Our target is a PadR family transcriptional regulator from Nostocaceae.

Target sequence: MAKHQFLLSSLEQDLLTLLRSHNGFYGLEILNVINQVRSKYKIKLLTCGSLYTTLGRMETQNFITSISSKTEKTPRRRYYTISQSGEEALKLIEEYRDRLASWSK

Starting nanobody, numbered sequentially along the chain: QVQLVESGGGLVQAGGSLRLSCAASRSTFRINYSGWYRQAPGKQRELVADISRLGDTGYADSVKGRFTIARDNAKNTAYLQMNSLKPEDTAVYYCNAILNGQPGKELWGQGTQVTVSS

The predicted pose of the binder on its target:
């Protein structure tokens, strides 16, 4: 697929920012870390539903990947890592914001 | 290339103990997630224990209370302490890991044999 979905939601940018530095979290760890930070800045806490919906979409878009830690019969946890495409998407957003900030006529 | 190196396997009597080590040698990238799997002859590979980025541990029901997983960040090494070993713990034990700075990639060791005799 082409890279036409260049713009990321605020939560998607937060997730890529976290995973760029801290690979190997499972979903509830991600939730806990983001909400600890959000609480310090008085930002509305992230729900499990919103997180997992967004992680699923980002994995489908190849911005993140995961491994499943499972027994023979039952998955236990999924551990998430940023993909190379995810790193590139985050860098592109950062560059875009820099160009807006430096805009001159 | 980063390699995972397992050690500590061997032959032990039932009721004994072994400590397996998994090191990410020749790498500046930290082990963030680590897991131990085992595979007995004729069986599928199964998760034994894992430890998350923040240190949360998980264990298969068959090893709870007998096995302990830990990570030593200074040595960039994960450990599986196996106590009260039983013949049914006999298997090849494999470590795997997700390293910081290795996008989209989990690594596996080559395995170490653990044999528990009666």
């Amino acid at each position: 697929m082409a890279k036409h979905q260049f713009l990321l939601s605020s939560l998607e940018q937060d997730l890529l920012t976290l995973l760029r530095s801290h690979n190997g979290f499972y979903g509830l760890e991600i939730l806990n870390v983001i909400n600890q930070v959000r609480s310090k800045y008085k930002i509305k806490l992230l729900t499990c539903g919103s997180l997992y919906t967004t992680l699923g979409r980002m994995e489908t878009q190849n911005f993140i990947t995961s491994i499943s830690s499972k027994t023979e019969k039952t998955p236990r946890r999924r551990y998430y890592t940023i993909s190379q495409s995810g790193e590139e998407a985050l860098k592109l957003i950062e560059e875009y914001r820099d160009r807006l900030a430096s805009w001159s006529k | 290339q980063v390699q995972l190196v397992e050690s500590g396997g061997g032959l032990v009597q039932a009721g004994g103990s072994l400590r397996l080590s998994c090191a990410a040698s020749r790498s500046t990238f930290r082990i963030n997630y680590s897991g131990w799997y085992r595979q007995a002859p004729g069986k599928q590979r199964e998760l034994v224990a894992d430890i998350s980025r923040l240190g949360d541990t998980g264990y298969a029901d068959s090893v709870k209370g007998r096995f302990t997983i830990a990570r030593d960040n200074a040595k960039n090494t994960a450990y599986l302490q196996m106590n009260s070993l039983k013949p049914e713990d006999t298997a090849v034990y494999y470590c795997n890991a997700i390293l910081n700075g290795q996008p989209g990639k989990e690594l596996w060791g080559q395995g170490t044999q653990v044999t528990v005799s009666s």

Every structure and every effect on binding described here comes from computation, not experiment.

We begin in the binder's CDR3, with asparagine 96 to glycine. Our calculations indicate that this edit is roughly neutral toward complex formation. Asn96 only grazes target Ile67, and glycine makes no lasting contact. Elsewhere, binder Asp50 loses its hydrogen bond to target Tyr79, while binder Leu47 and Pro103 gain some packing, which may compensate. The starting nanobody remains our working design.

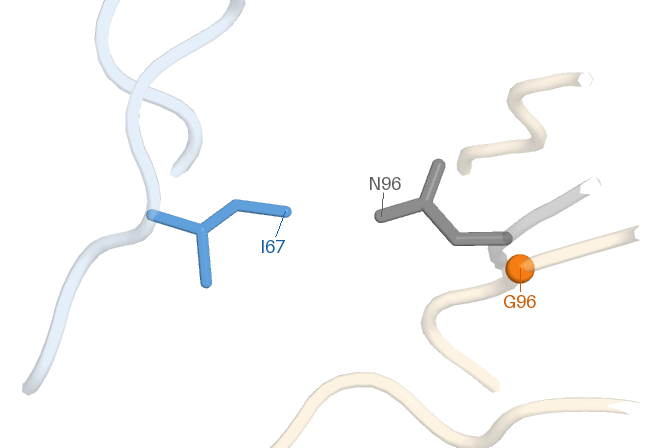
Asparagine 96 to glycine beside target Ile67, with the old side chain in gray, the new one in orange and the target in blue. Here and below, any dashes link polar atoms that lie close in one sampled model; a bond that most other predictions lack is treated as absent in the text.

The next candidate combines asparagine 32 to tyrosine, aspartate 50 to tyrosine, serine 52 to glycine and tyrosine 59 to tryptophan. Introducing these edits sharply lowers predicted affinity, and we keep none. In the working design, Asn32, Asp50 and Ser52 hydrogen-bond to the target's Asn23 backbone, Tyr79 and Glu29, respectively, while Tyr59 has no steady partner. Replacing those small polar side chains may undo the bonds, but the candidate cannot be placed reliably on the target, so its contacts are unknown.

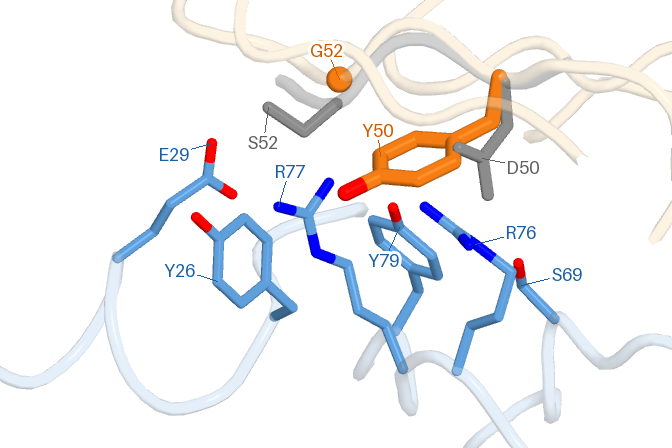
Aspartate 50 to tyrosine and serine 52 to glycine, laid onto the working design's pose near target Tyr26, Glu29 and Tyr79.

For the binder carrying asparagine 32 to tyrosine, aspartate 50 to glutamate and leucine 54 to proline, modelled association is strongly disfavored relative to the working design. No convincing complex emerges. Glutamate keeps the charge of binder Asp50 but may overreach target Tyr79. Binder Leu54 rests against target Phe25 and Glu29, and proline there would constrain the CDR2 backbone. We cannot separate these effects.

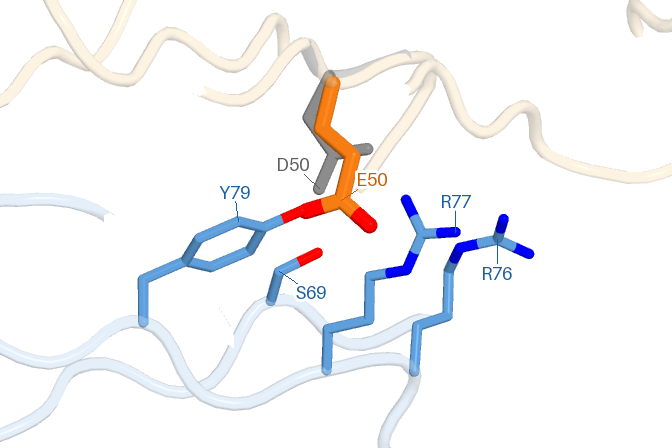
Aspartate 50 to glutamate, laid onto the working design's pose near target Arg76, Arg77 and Tyr79.

Now a quick look at tyrosine 33 to leucine, aspartate 50 to glycine, arginine 53 to lysine and glutamate 106 to aspartate: together they seem to hurt predicted binding badly. Binder Tyr33 lies against target Ile67 and Tyr79, which binder Glu106 and Asp50 also contact, respectively, while binder Arg53 engages the target loop around Gly24. Shrinking several side chains around one patch plausibly loosens it, though we have no trustworthy structure to check.

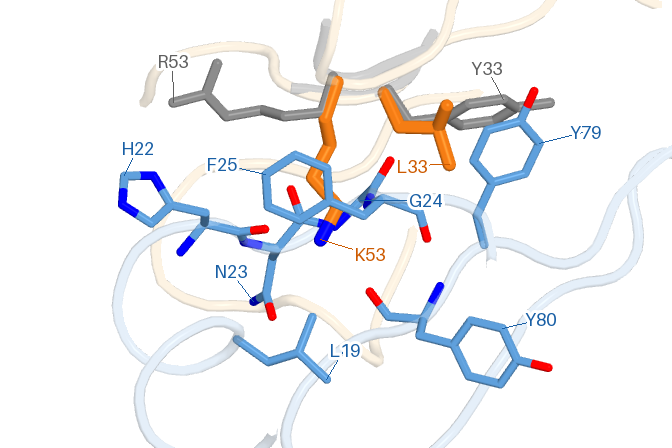
Arginine 53 to lysine and tyrosine 33 to leucine, laid onto the working design's pose near target His22, Gly24, Phe25 and Tyr79.

With serine 52 to aspartate applied alone, binding is expected to be greatly reduced. Binder Ser52 nestles against target Tyr26 and Tyr79 and hydrogen-bonds to target Glu29. The new arrangement is uncertain, but aspartate would put a negative charge beside that glutamate, probably trading a hydrogen bond for repulsion.

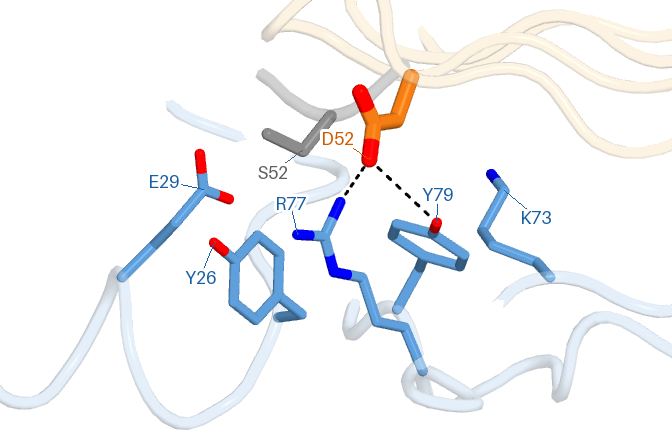
Serine 52 to aspartate, with target Tyr26, Glu29 and Tyr79.

Nearby in CDR2 comes leucine 54 to valine. Our calculations indicate that it strongly disfavors complex formation. Leucine contacts target Phe25 and Glu29, and with valine the binder finds no dependable placement. Both are hydrophobic, but valine branches right next to the backbone and may fit this loop poorly. The contacts alone do not explain so large a loss.

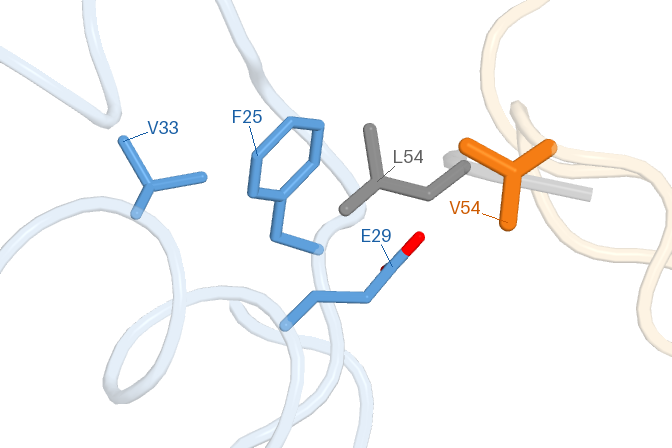
Leucine 54 to valine, with target Phe25, Glu29 and Val33.

Introducing arginine 53 to glycine, aspartate 56 to asparagine and asparagine 100 to glutamine raises the binder's predicted affinity. Gly53 gives up arginine's hydrogen bond to target His22 and its packing, yet keeps the backbone-to-backbone bond with target Gly24. Binder Asp56 bonds to target Tyr26 but sits near the like-charged target Glu29; neutral Asn56 hydrogen-bonds to that glutamate instead. In CDR3, where Asn100 only brushes the target, the longer Gln100 bonds to the backbone of target Arg20 and Ser21. Relief of repulsion and added reach are both plausible causes, though neither is isolated. All three edits enter the working design.

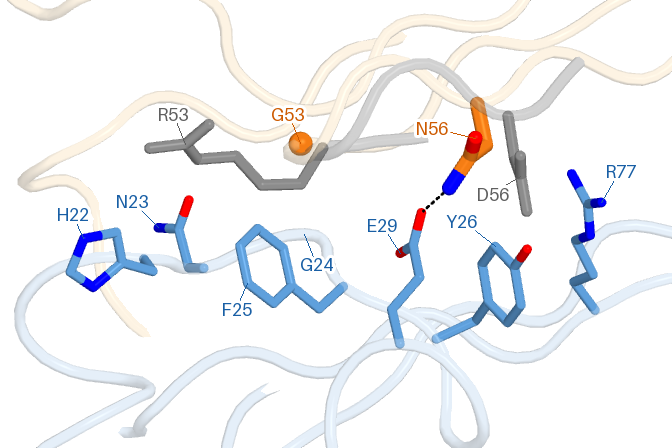
Arginine 53 to glycine and aspartate 56 to asparagine, with target His22, Gly24, Tyr26 and Glu29.

For the binder carrying tyrosine 59 to histidine, computed association is about on par with the working design. Neither ring holds a persistent contact with the target, which probably explains the indifference. We stay with tyrosine.

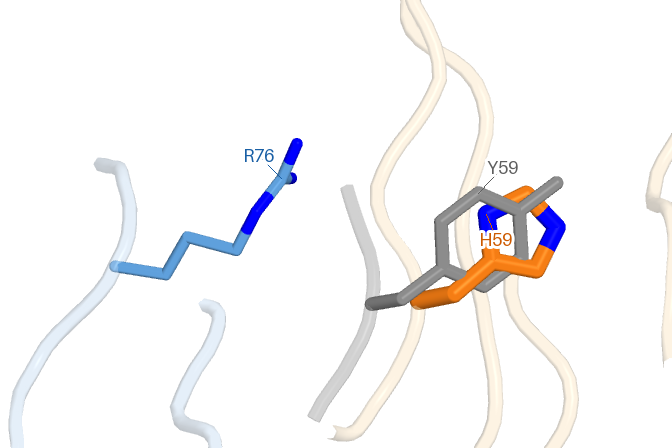
Tyrosine 59 to histidine, with target Arg76.

Take serine 52 to glycine, this time on its own: it seems to hurt modelled binding severely, leaving no well-defined complex. Glycine removes the hydroxyl that bonds to target Glu29, offers less surface to target Tyr26 and Tyr79, and makes the loop more flexible. Avoiding a negative charge is apparently not enough here; the serine itself seems to contribute.

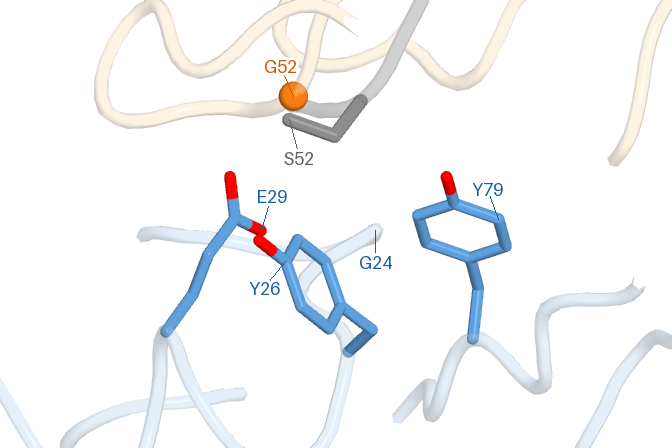
Serine 52 to glycine, with target Gly24, Tyr26, Glu29 and Tyr79.

With aspartate 50 to glycine, asparagine 56 to leucine, leucine 99 to glycine and proline 103 to arginine applied, binding is predicted to fall steeply. The first two edits remove the groups that hydrogen-bond to target Tyr79 and Glu29. The others alter CDR3, where the Leu99 backbone bonds to target Asn23 and Pro103 leans on target Ile82, Ser83, Gln84 and Glu87. Without a reliable pose, we cannot say which change matters most.

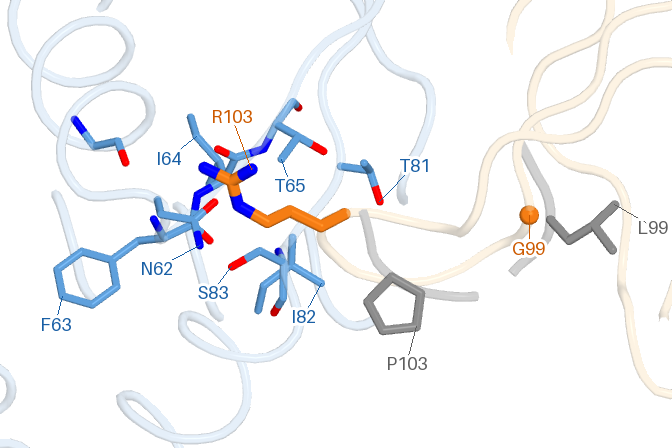
Proline 103 to arginine and leucine 99 to glycine, laid onto the working design's pose near target Thr81, Ile82 and Ser83.

We turn to glycine 58 to aspartate, which our calculations indicate favors complex formation. Binder Gly58 makes only glancing contact with target Arg77. Aspartate extends a carboxylate toward this basic stretch and forms a salt bridge with target Arg76. The edit stands alone, so it earns the credit, most likely through that charge pairing. Asp58 joins the working design.

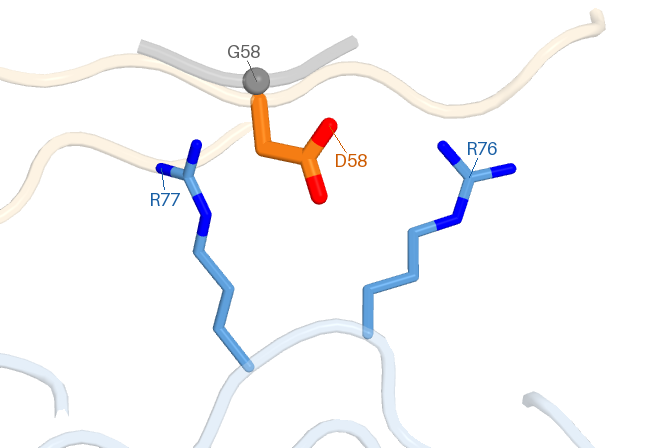
Glycine 58 to aspartate, with target Arg76 and Arg77.

Introducing serine 52 to leucine, isoleucine 98 to phenylalanine, glutamine 100 to asparagine and glycine 104 to threonine greatly lowers computed affinity. Leucine cannot replace serine's hydrogen bond to target Glu29. In CDR3, extra bulk arrives where Ile98 meets target Ile67 and Thr81, and where Gly104 pairs with the backbone of target Ile82, while the shorter Asn100 may miss the backbone of target Arg20. Any of these could contribute, as the binding geometry is unresolved.

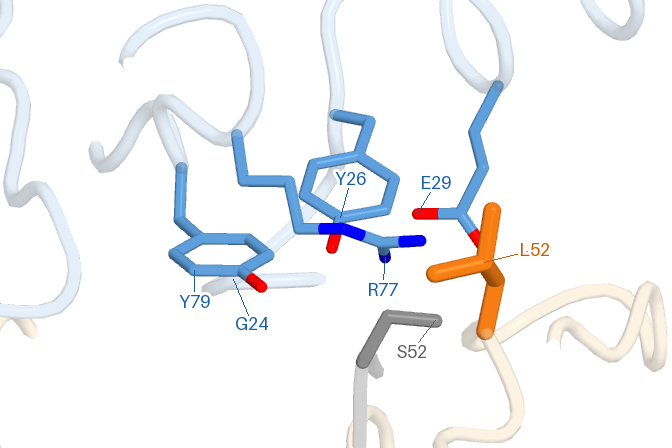
Serine 52 to leucine, with target Tyr26, Glu29 and Tyr79.

For the binder carrying arginine 30 to glutamate, serine 52 to glycine and glutamate 106 to serine, predicted association is heavily disfavored relative to the working design. Binder position 30 has no stable contact either way, and Ser106 still touches target Ile67. Gly52, however, loses the bond to target Glu29 and only skims the surface. New contacts elsewhere, including a bond from binder Asn32 to the target's Asn23 backbone, do not make up the loss. Position 52 is the likeliest cause, given what glycine does there alone.

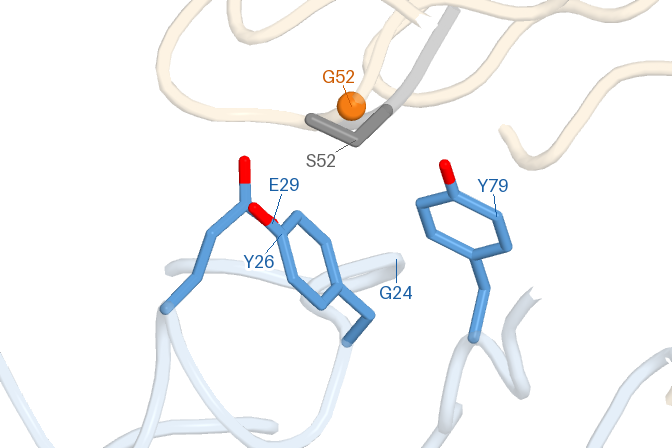
Serine 52 to glycine in this candidate, with target Gly24, Tyr26, Glu29 and Tyr79.

A quick look at leucine 54 to glycine: it seems about neutral for predicted binding. Leucine's packing against target Phe25 and Glu29 goes, and the glycine backbone hydrogen-bonds to that glutamate. The side chain thus looks dispensable, which suggests that valine's trouble, on an earlier working design, comes from shape more than lost packing. This candidate is not carried forward.

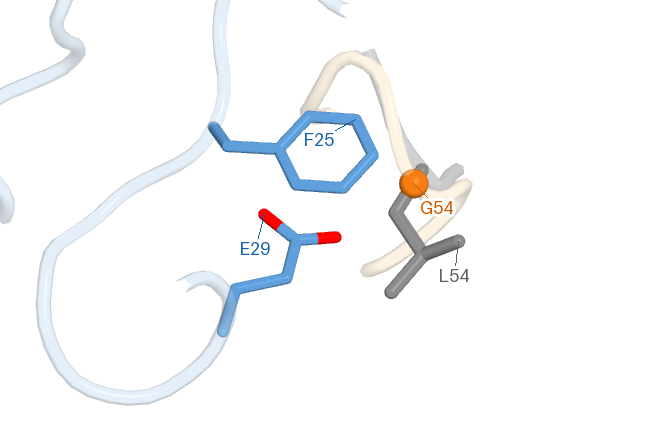
Leucine 54 to glycine, with target Phe25 and Glu29.

With tyrosine 33 to isoleucine applied in CDR1, binding is expected to be much reduced. The tyrosine ring spans Ile67 and Tyr79 on the target's strands, whereas isoleucine makes no sustained contact. Binder Asn32 and Asn56 pick up hydrogen bonds, but binder Gly104 loses its backbone pairing with target Ile82. We can infer that the broad ring helps seat the whole binder, a job that hydrophobicity alone does not do.

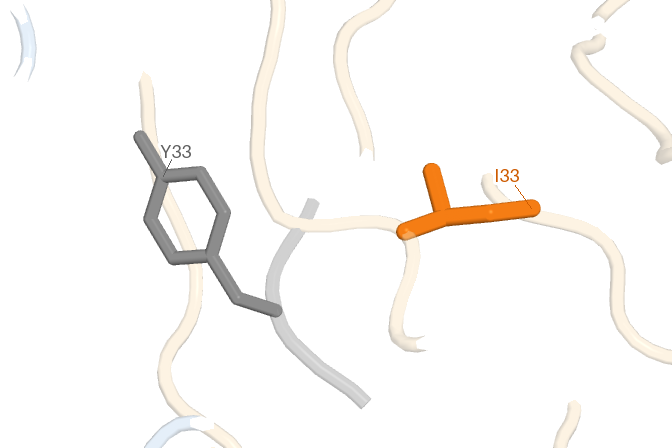
Tyrosine 33 to isoleucine, with the old binder laid onto the new pose and no target residue close enough to draw.

Now we combine leucine 54 to glycine, isoleucine 98 to leucine, proline 103 to glycine and glutamate 106 to histidine. Our calculations indicate that this set favors complex formation. Gly54 keeps only faint contact with target Phe25 and Glu29. Leu98 and His106 both stay against target Ile67, although position 98 lets go of target Thr81. Gly103 trades proline's packing for a backbone hydrogen bond to target Glu87, plausibly using the amide hydrogen that proline lacks. In the binder's framework, Leu47 gains a backbone pairing with target Lys70. These bonds may explain the gain, but no single edit can claim it, and all four are kept.

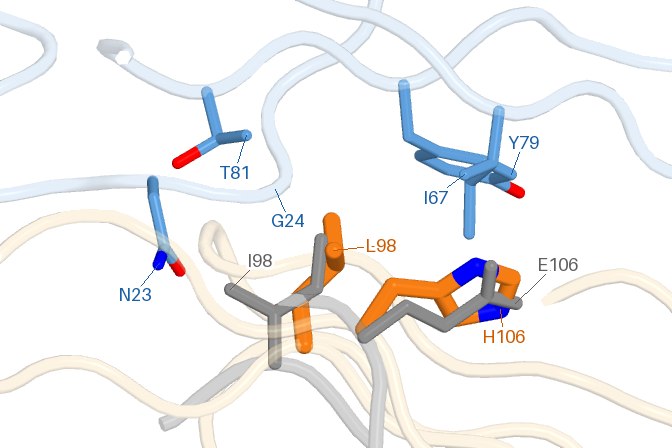
Isoleucine 98 to leucine and glutamate 106 to histidine, with target Ile67, Tyr79 and Thr81.

That candidate is our best overall, with a confidently modelled interface and far better predicted binding than the start. Its new residues are Gly53, Gly54, Asn56, Asp58, Leu98, Gln100, Gly103 and His106.

Final design: QVQLVESGGGLVQAGGSLRLSCAASRSTFRINYSGWYRQAPGKQRELVADISGGGNTDYADSVKGRFTIARDNAKNTAYLQMNSLKPEDTAVYYCNALLQGQGGKHLWGQGTQVTVSS

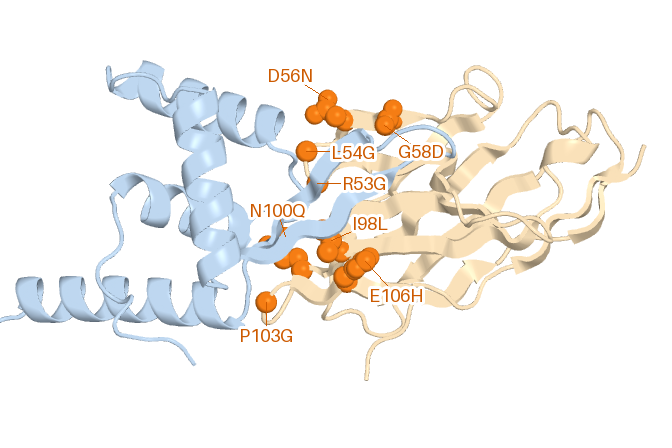
The whole final complex, with the target in pale blue, the binder in pale orange and the side chains that differ from the start as orange spheres.

So what does this target want from a binder? The clearest evidence comes from single edits, where the predictions favor an aromatic Tyr33 against target Ile67 and Tyr79, a small hydrogen-bonding Ser52 at target Glu29, and an acidic Asp58 opposite target Arg76.

With less certainty, because these positions change in groups, they favor binder Asp50 bonding to target Tyr79, a neutral amide at binder position 56 beside target Glu29, binder Gln100 reaching the target's Ser21 backbone, and binder Leu98 and His106 covering target Ile67. Backbone bonds complete the interface, joining binder Gly53, Gly103, Gly104 and Leu47 to target Gly24, Glu87, Ile82 and Lys70, respectively.

The predictions argue against negative charge near target Glu29, against replacing binder Ser52, and against an aliphatic substitute for binder Tyr33. At binder position 54, they accept leucine or glycine but disfavor valine, however conservative that edit looks.